Student: The target is a bacterial putative endonuclease 4: MDGVVHNDKLSVTLDTCHTNDAGYNVKEDFDGVLEEFDRIIGLERLKMIHVNDSKNERGAHKDRHANIGFGTIGFETLNKIVHHPQLQDLPKILETPFVGEDKKNKKAPYRFELDMLKSKTFNPGLLEDILNQ

The starting design is a 94-residue minibinder: RRRITMYIEDDDYEAVVTVEVPPAVLAPGADTDVVVDGTVTARRKDGGPAETYRARVAVESWNGFVAVFVVELDSDDPDLFNALKPGKRRLTID

A model of the two together, with the target as the first chain:
């Protein structure tokens, strides 16, 4: 399904990139995705959200993460998910890629992505800011 | 203390990063940026034993968000340290 399912005292994680790549309409109907999750699994079992953008179109089944706002899900949708009233108390994990062309010189994106989400305002210069940190 | 486990898969390595933080770091109202001691257990994918290294690990949190990354590794192998940056990663919190 859309996340990790464990036996006994089931704890489930919802990953925005994986869910989008599995064909769910995360970008345009996230409320519907949550309603379906609640119906099949139950929101009480949702314990963690992995917040990642996707390099793939919906349904691609590739699970390639993009930096927040620089993939196919987009900033508006991810910002709405992050601040969603039903998800507010859950841990939210960023697993987005380091930025840079060279493994040796890649830079961690997380403080910049967190600041952008905190501001609720898309930063089109995010990747440059990460590289120049 | 809360334990964060980060699984990293790179083309050449599999690695597990473990760090423990006070519960306050992971609280919904947290807004923190700390560097703490942790460990990295890594193995080359082409064979060989897993090895464990001391590490300095950044933990950045805000409003239930958590991001974790290794900033310093007690290893002479620069390829391992670089593998910890771009690889696929998945985090769990215990």
């Amino acid at each position: 399904m859309d996340g990790v399912v464990h036996n006994d005292k089931l704890s489930v994680t919802l990953d925005t990139c994986h869910t989008n790549d599995a064909g769910y309409n995360v970008k345009e109907d996230f409320d519907g995705v949550l309603e379906e999750f609640d119906r099949i699994i139950g929101l009480e079992r949702l314990k963690m959200i992995h917040v990642n953008d996707s390099k793939n179109e919906r349904g691609a089944h590739k699970d390639r993460h993009a930096n927040i706002g620089f993939g196919t899900i987009g900033f508006e949708t991810l910002n709405k998910i992050v601040h969603h009233p039903q998800l507010q108390d859950l841990p939210k994990i960023l697993e987005t890629p380091f930025v840079g062309e060279d493994k040796k010189n890649k830079k961690a994106p997380y403080r910049f992505e967190l600041d952008m989400l905190k501001s609720k305002t898309f930063n089109p210069g995010l990747l440059e800011d990460i590289l120049n940190q | 203390r809360r334990r964060i486990t980060m699984y990293i898969e790179d083309d050449d390595y599999e690695a597990v990063v473990t760090v423990e933080v006070p519960p306050a770091v992971l609280a919904p109202g947290a807004d923190t940026d700390v560097v703490v001691d942790g460990t990295v257990t890594a193995r080359r994918k082409d064979g060989g034993p897993a090895e464990t290294y001391r590490a300095r690990v950044a933990v950045e949190s805000w409003n239930g968000f958590v991001a974790v990354f290794v900033v310093e590794l007690d290893s002479d192998d620069p390829d391992l340290f670089n593998a910890l940056k771009p690889g696929k990663r998945r985090l769990t919190i215990d």

How does it sit?

Tutor: Its fifth strand and the preceding loop pair with the backbone of target Lys92 and Leu94. Binder Phe65 occupies a largely hydrophobic pocket, Phe69 meets an aromatic patch, and the sixth strand adds backbone hydrogen bonds. All structures and binding outcomes here are computed predictions, not measurements.

Student: Would the Asp31→Ser, Phe69→Trp variant bind more weakly than the start, or more strongly?

Tutor: Probably neither; the predictions are roughly equal, so the start remains the current lead. Serine gives up salt bridges to target Arg111 and Lys118, while tryptophan keeps the contacts with target Phe98, Ala108 and Tyr110. Both swaps seem tolerated, unless their effects cancel.

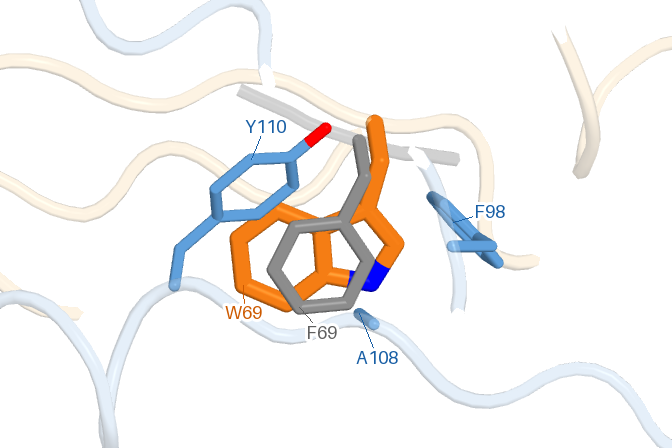
Phe69→Trp beside target Phe98, Ala108 and Tyr110, with the old side chain gray, the new one orange and target residues blue. Dashes in these pictures mark polar contacts in a single prediction; the text goes by what most predictions agree on, which may be fewer bonds.

Student: Estimate whether Phe65→Trp with Ile93→Tyr improves, impairs or maintains binding.

Tutor: It likely impairs binding severely, and no reliable pose is predicted. Binder Phe65 sits among target Val51, Val82, Leu94, Leu114 and Leu117, and binder Ile93 touches target Met48 and Ile93. Added bulk may crowd either site.

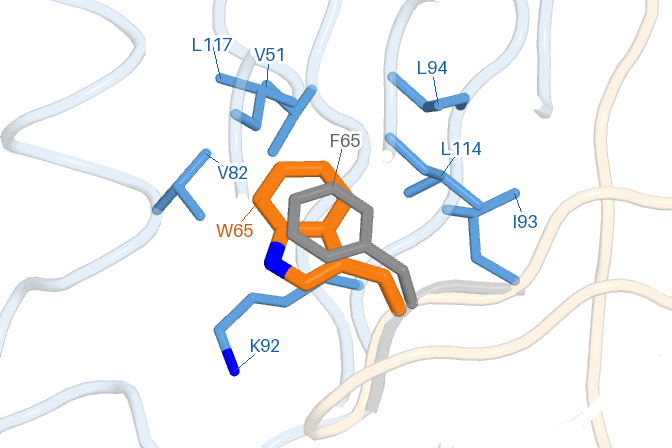
Phe65→Trp among target Val51, Val82, Leu94 and Leu114.

Student: Tell me whether Gly64→Pro affects binding.

Tutor: It seems to: predicted binding weakens greatly, leaving the pose uncertain. Binder Gly64 forms a backbone hydrogen bond with target Lys92. Proline lacks an amide hydrogen and restricts the backbone, so it plausibly disrupts that pairing.

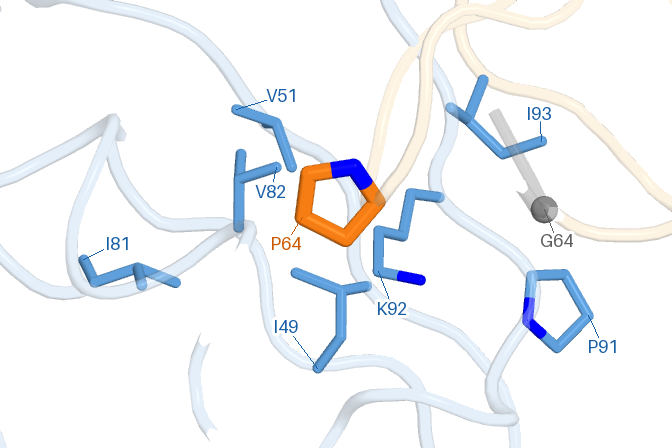
Gly64→Pro laid onto the earlier pose, near target Pro91 and Lys92.

Student: Would Asn82→Asp with Lys85→Asp make binding weaker or stronger?

Tutor: Weaker, the prediction says, with no dependable pose. The original residues lie against target Phe98, Lys103 and Lys104. Acids might seem suited to those lysines, but aspartate probably cannot replace binder Lys85's long reach or its hydrogen bond to the target Lys104 backbone.

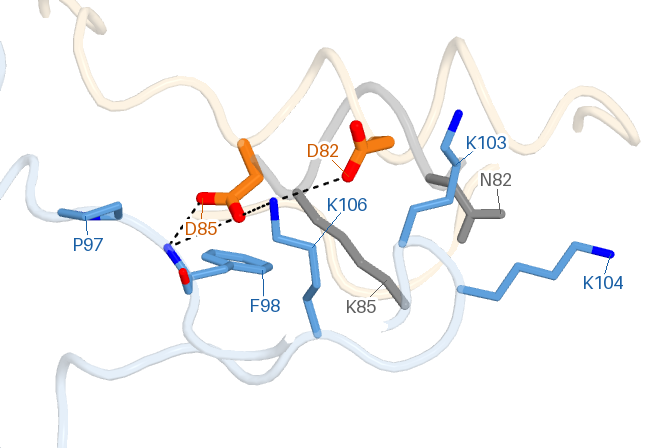
Asn82→Asp and Lys85→Asp near target Phe98, Lys103 and Lys104.

Student: Does Leu91→Gly improve, impair or maintain binding?

Tutor: It is predicted to improve binding greatly, and becomes the current lead. Glycine keeps the backbone hydrogen bonds to target His50 and Glu95 while shedding leucine's contact with target Ile93. Binder Arg90 also gains a salt bridge to target Asp63. Removing the side chain may let the sixth strand settle more comfortably.

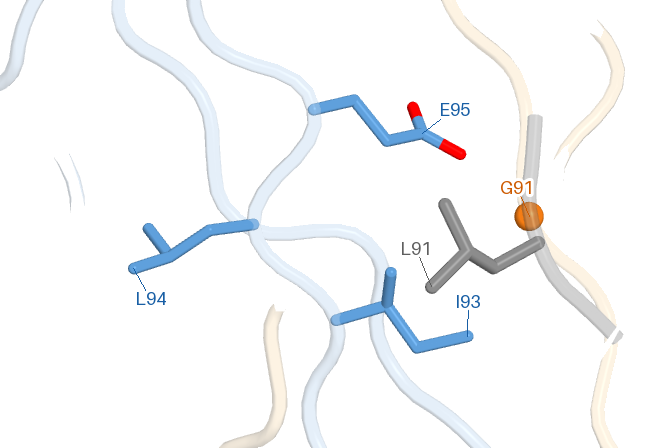
Leu91→Gly beside target Ile93, Leu94 and Glu95.

Student: With Gly91 carried forward, does Thr92→Met with Ile93→Trp affect binding?

Tutor: It seems to: modelled binding falls sharply, and the binder cannot be placed with confidence. Binder Thr92 only grazes target Met48 and Ile93, while binder Ile93 rests against them. A large aromatic may not fit there, though methionine could share the blame.

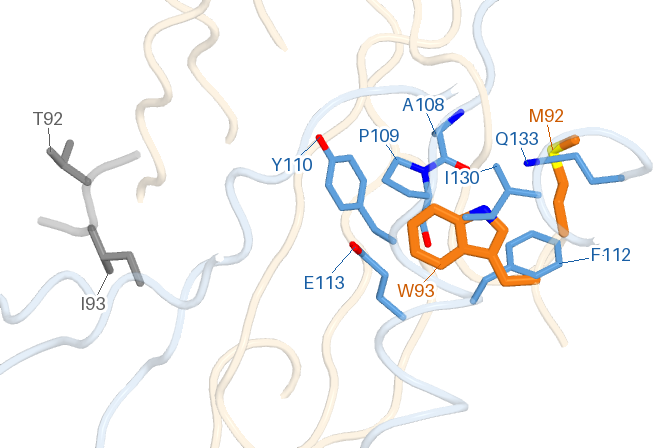
Thr92→Met and Ile93→Trp laid onto the earlier pose, with target Tyr110, Phe112 and Ile130.

Student: Would the Arg90→Val variant bind more weakly or more strongly?

Tutor: Far more weakly, by prediction. The salt bridge to target Asp63 disappears, and valine only brushes target Glu95 and Tyr110. Either the lost charge or valine's branched shape could matter; this step alone cannot separate them.

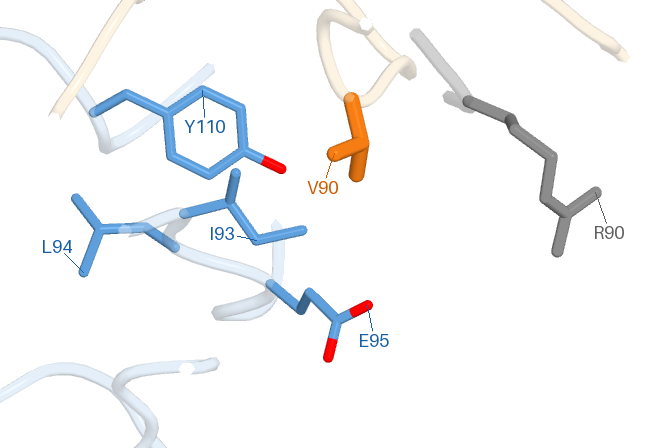
Arg90→Val near target Glu95 and Tyr110, with the old binder laid onto the new pose.

Student: What is your estimate for Trp62→Lys?

Tutor: Binding is expected to hold, and the current lead stays. Tryptophan lies against target His83, Leu117 and Lys118. Lysine forms a salt bridge with target Asp115 but approaches the like charge of target Lys118, so gains and losses may balance.

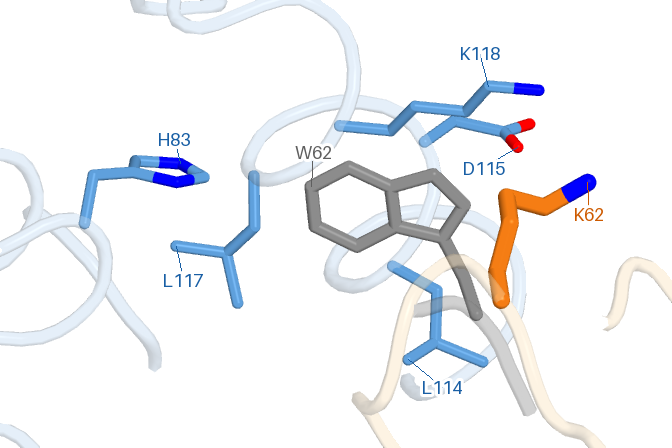
Trp62→Lys near target His83, Asp115 and Lys118.

Student: Tell me whether Phe69→Glu with Gly91→Ala affects binding.

Tutor: It seems to: predicted binding is much weaker. Glutamate loses the contact with target Tyr110 and puts charge on a nonpolar patch. Alanine restores a contact with target Ile93, perhaps bringing crowding back. Binder Val66 also loses its backbone bond to target Leu94. Either swap could be responsible.

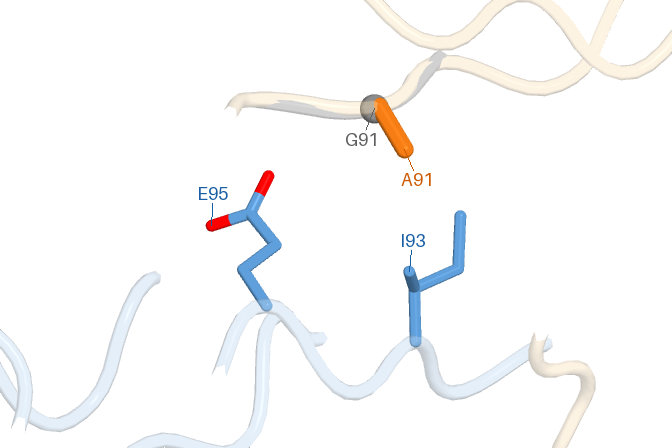
Gly91→Ala beside target Ile93 and Glu95.

Student: Would Asp33→Glu make binding weaker or stronger?

Tutor: Probably neither; it computes as roughly equal and is not kept. The longer acid turns a glancing contact with target Arg111 into a salt bridge. Binder Asp31 already pairs with that arginine, which may be why another acid adds little.

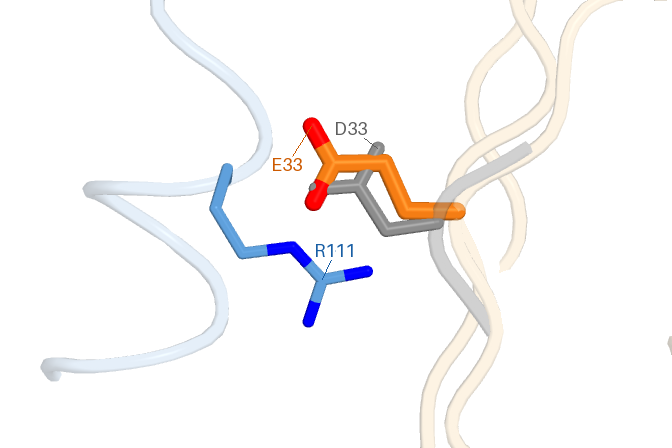
Asp33→Glu beside target Arg111.

Student: Estimate the effect of Phe65→Arg with Phe69→Tyr.

Tutor: It likely impairs binding heavily, with no trustworthy pose predicted. Arginine would bring charge into the pocket lined by target Val51, Val82 and Leu114. That seems a likelier cause than tyrosine, which retains an aromatic ring, but neither swap is isolated.

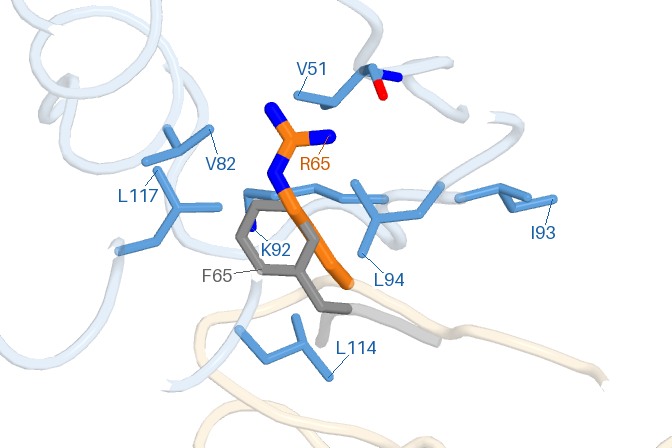
Phe65→Arg laid onto the earlier pose, among target Val51, Val82 and Leu114.

Student: Does Glu60→Met with Lys85→Trp affect binding?

Tutor: It seems to: computed binding weakens. Methionine touches target Tyr110 and Arg111, and tryptophan stays against target Phe98 and Lys106. However, the old side chains' hydrogen bonds to the backbone of target Arg111 and Lys104 are gone, and nonpolar contact apparently fails to compensate.

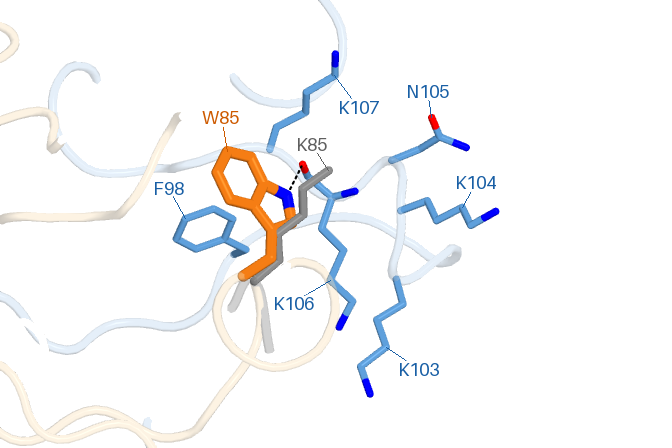
Lys85→Trp near target Phe98, Lys104 and Lys106.

Student: Would the Arg89→Ala variant bind more weakly or more strongly?

Tutor: Probably neither; it is predicted to match the current lead, which stays. Alanine loses the hydrogen bond to target Tyr110, but binder Pro86 gains packing and a backbone bond with target Phe98, possibly offsetting that.

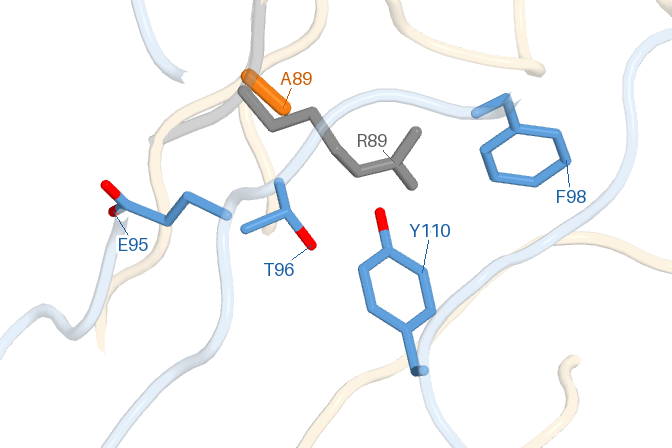
Arg89→Ala near target Glu95, Phe98 and Tyr110.

Student: Does Glu60→Tyr with Arg90→Ser improve, impair or maintain binding?

Tutor: It is expected to maintain it, and neither swap is kept. Tyrosine lies against target Tyr110 and Arg111, while serine gives up the salt bridge to target Asp63. That bridge therefore looks dispensable, and valine's earlier penalty may reflect its shape or hydrophobicity, unless tyrosine is compensating here.

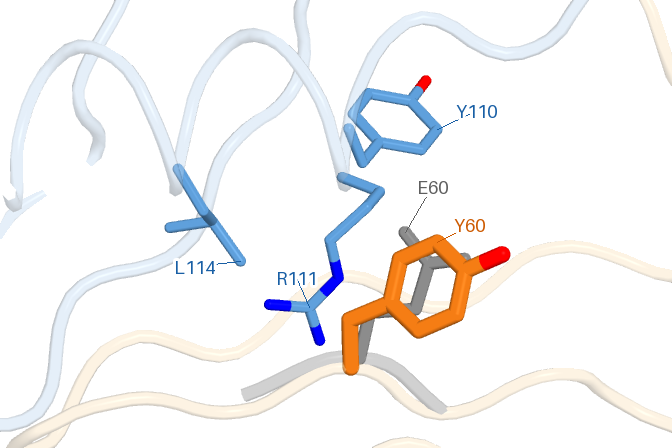
Glu60→Tyr near target Tyr110, Arg111 and Leu114.

Student: Tell me whether Glu60→Tyr alone affects binding.

Tutor: It doesn't appear to in the prediction, so the current lead stands. A hydrogen bond to the backbone of target Arg111 is traded for contact with target Tyr110. That even exchange suggests tyrosine is not hiding a large cost of serine in the previous step.

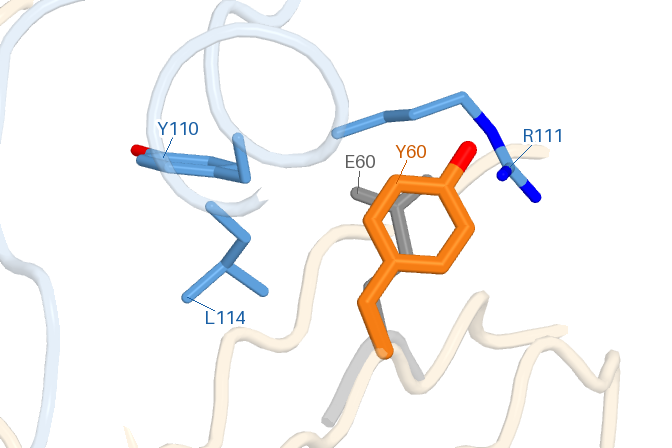
Glu60→Tyr alone, beside target Tyr110, Arg111 and Leu114.

Student: Would Glu60→Trp with Phe65→Tyr make binding weaker or stronger?

Tutor: Weaker is the expectation. Tryptophan meets target Tyr110 and Arg111. Binder Tyr65 forms a hydrogen bond to the backbone of target Val82 but loses contact with target Leu117. Burying its hydroxyl may cost more than the bond repays, though tryptophan could contribute.

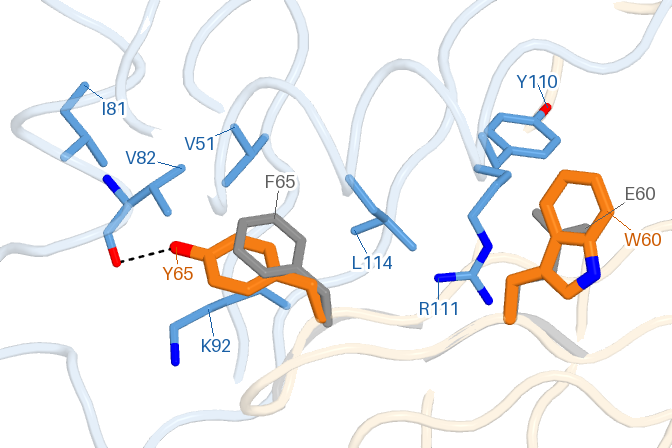
Glu60→Trp and Phe65→Tyr with target Val82, Tyr110 and Arg111.

Student: How would you estimate Phe65→Trp with Asn82→Glu?

Tutor: It is predicted to impair binding. Tryptophan keeps the pocket contacts and adds target Leu94. Glutamate loses touch with target Lys103, and binder Lys85 loses its hydrogen bond to target Lys104. The cost could come from an overfilled pocket or a looser hold on that lysine-rich loop.

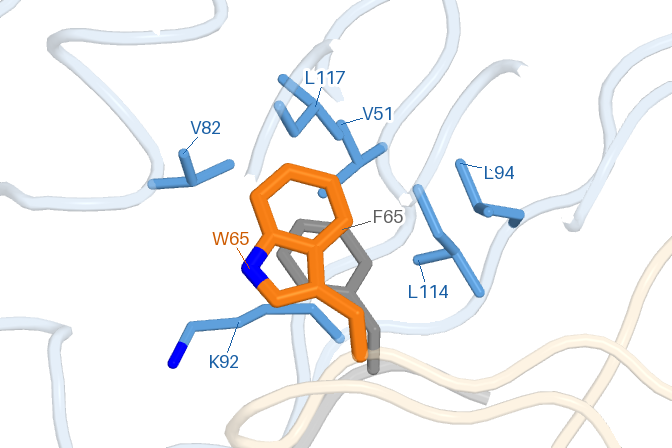
Phe65→Trp among target Val51, Leu94 and Leu117.

Student: Does Phe65→His with Gly87→Leu affect binding?

Tutor: It seems to: predicted binding drops steeply, without a credible pose. Histidine may be too polar for the pocket. Binder Gly87 only skims target Glu95, Pro97 and Phe98, but its loop may need glycine's flexibility.

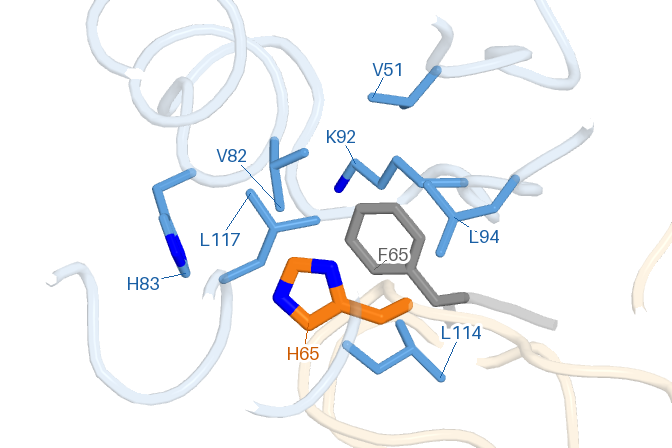
Phe65→His among target Val51, Val82 and Leu114.

Student: Would the Gly64→Ser, Phe65→Leu variant bind more weakly or more strongly?

Tutor: More strongly, by prediction, so it becomes the current lead. Serine preserves the backbone bond to target Lys92. Leucine gives up target Leu117 and picks up target Ile93 and Leu94. A smaller hydrophobe may sit better against that strand, although the credit belongs to the pair.

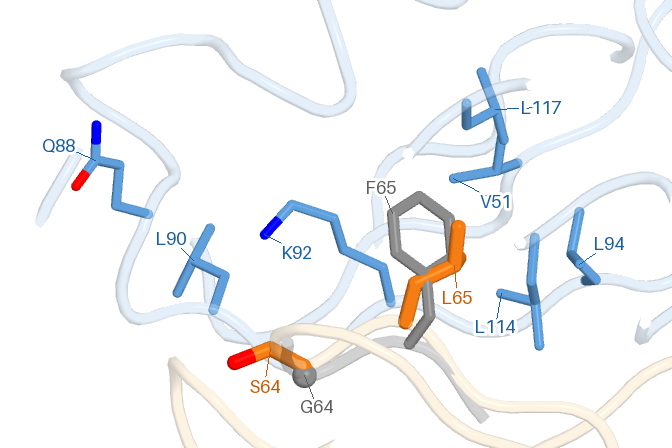
Gly64→Ser and Phe65→Leu near target Val51, Lys92 and Leu94.

Student: Which design ranks best overall?

Tutor: The one carrying Gly64→Ser, Phe65→Leu and Leu91→Gly. Its modelled interface is confident, and it is predicted to bind far better than the start: RRRITMYIEDDDYEAVVTVEVPPAVLAPGADTDVVVDGTVTARRKDGGPAETYRARVAVESWNSLVAVFVVELDSDDPDLFNALKPGKRRGTID

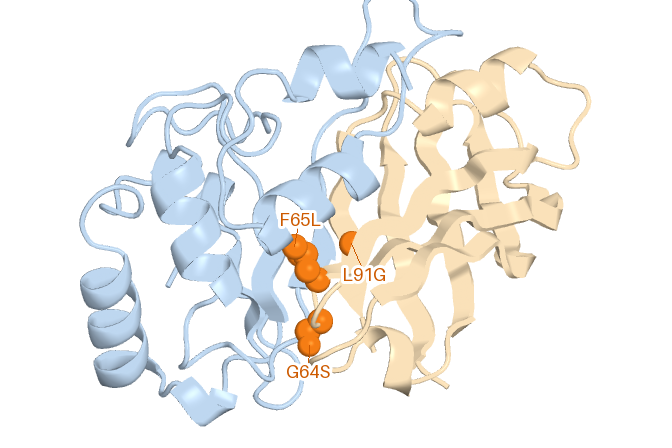
The final complex, with the target pale blue, the binder pale orange and side chains differing from the start as orange spheres.

Student: What does this target want from a binder?

Tutor: The predictions favor backbone pairing from binder positions 64 and 66 to target Lys92 and Leu94, with glycine or serine at 64. Beside that, they favor a moderately sized hydrophobe at binder 65, with leucine ranking best when paired with Ser64, and an aromatic at 69 against target Phe98 and Tyr110. The clearest single gain is glycine at binder 91, where the backbone makes the contacts. Binder Asn82, Lys85, Gly87 and Ile93 seem worth keeping, though that evidence comes from paired swaps.

They disfavor proline at binder 64 and valine at 90. Paired swaps also warn against polar or oversized residues at 65, acids at 69, 82 and 85, and large aromatics at 93. Binder positions 31, 33, 60, 62 and 89 look more forgiving, and extra salt bridges there bring no clear predicted gain.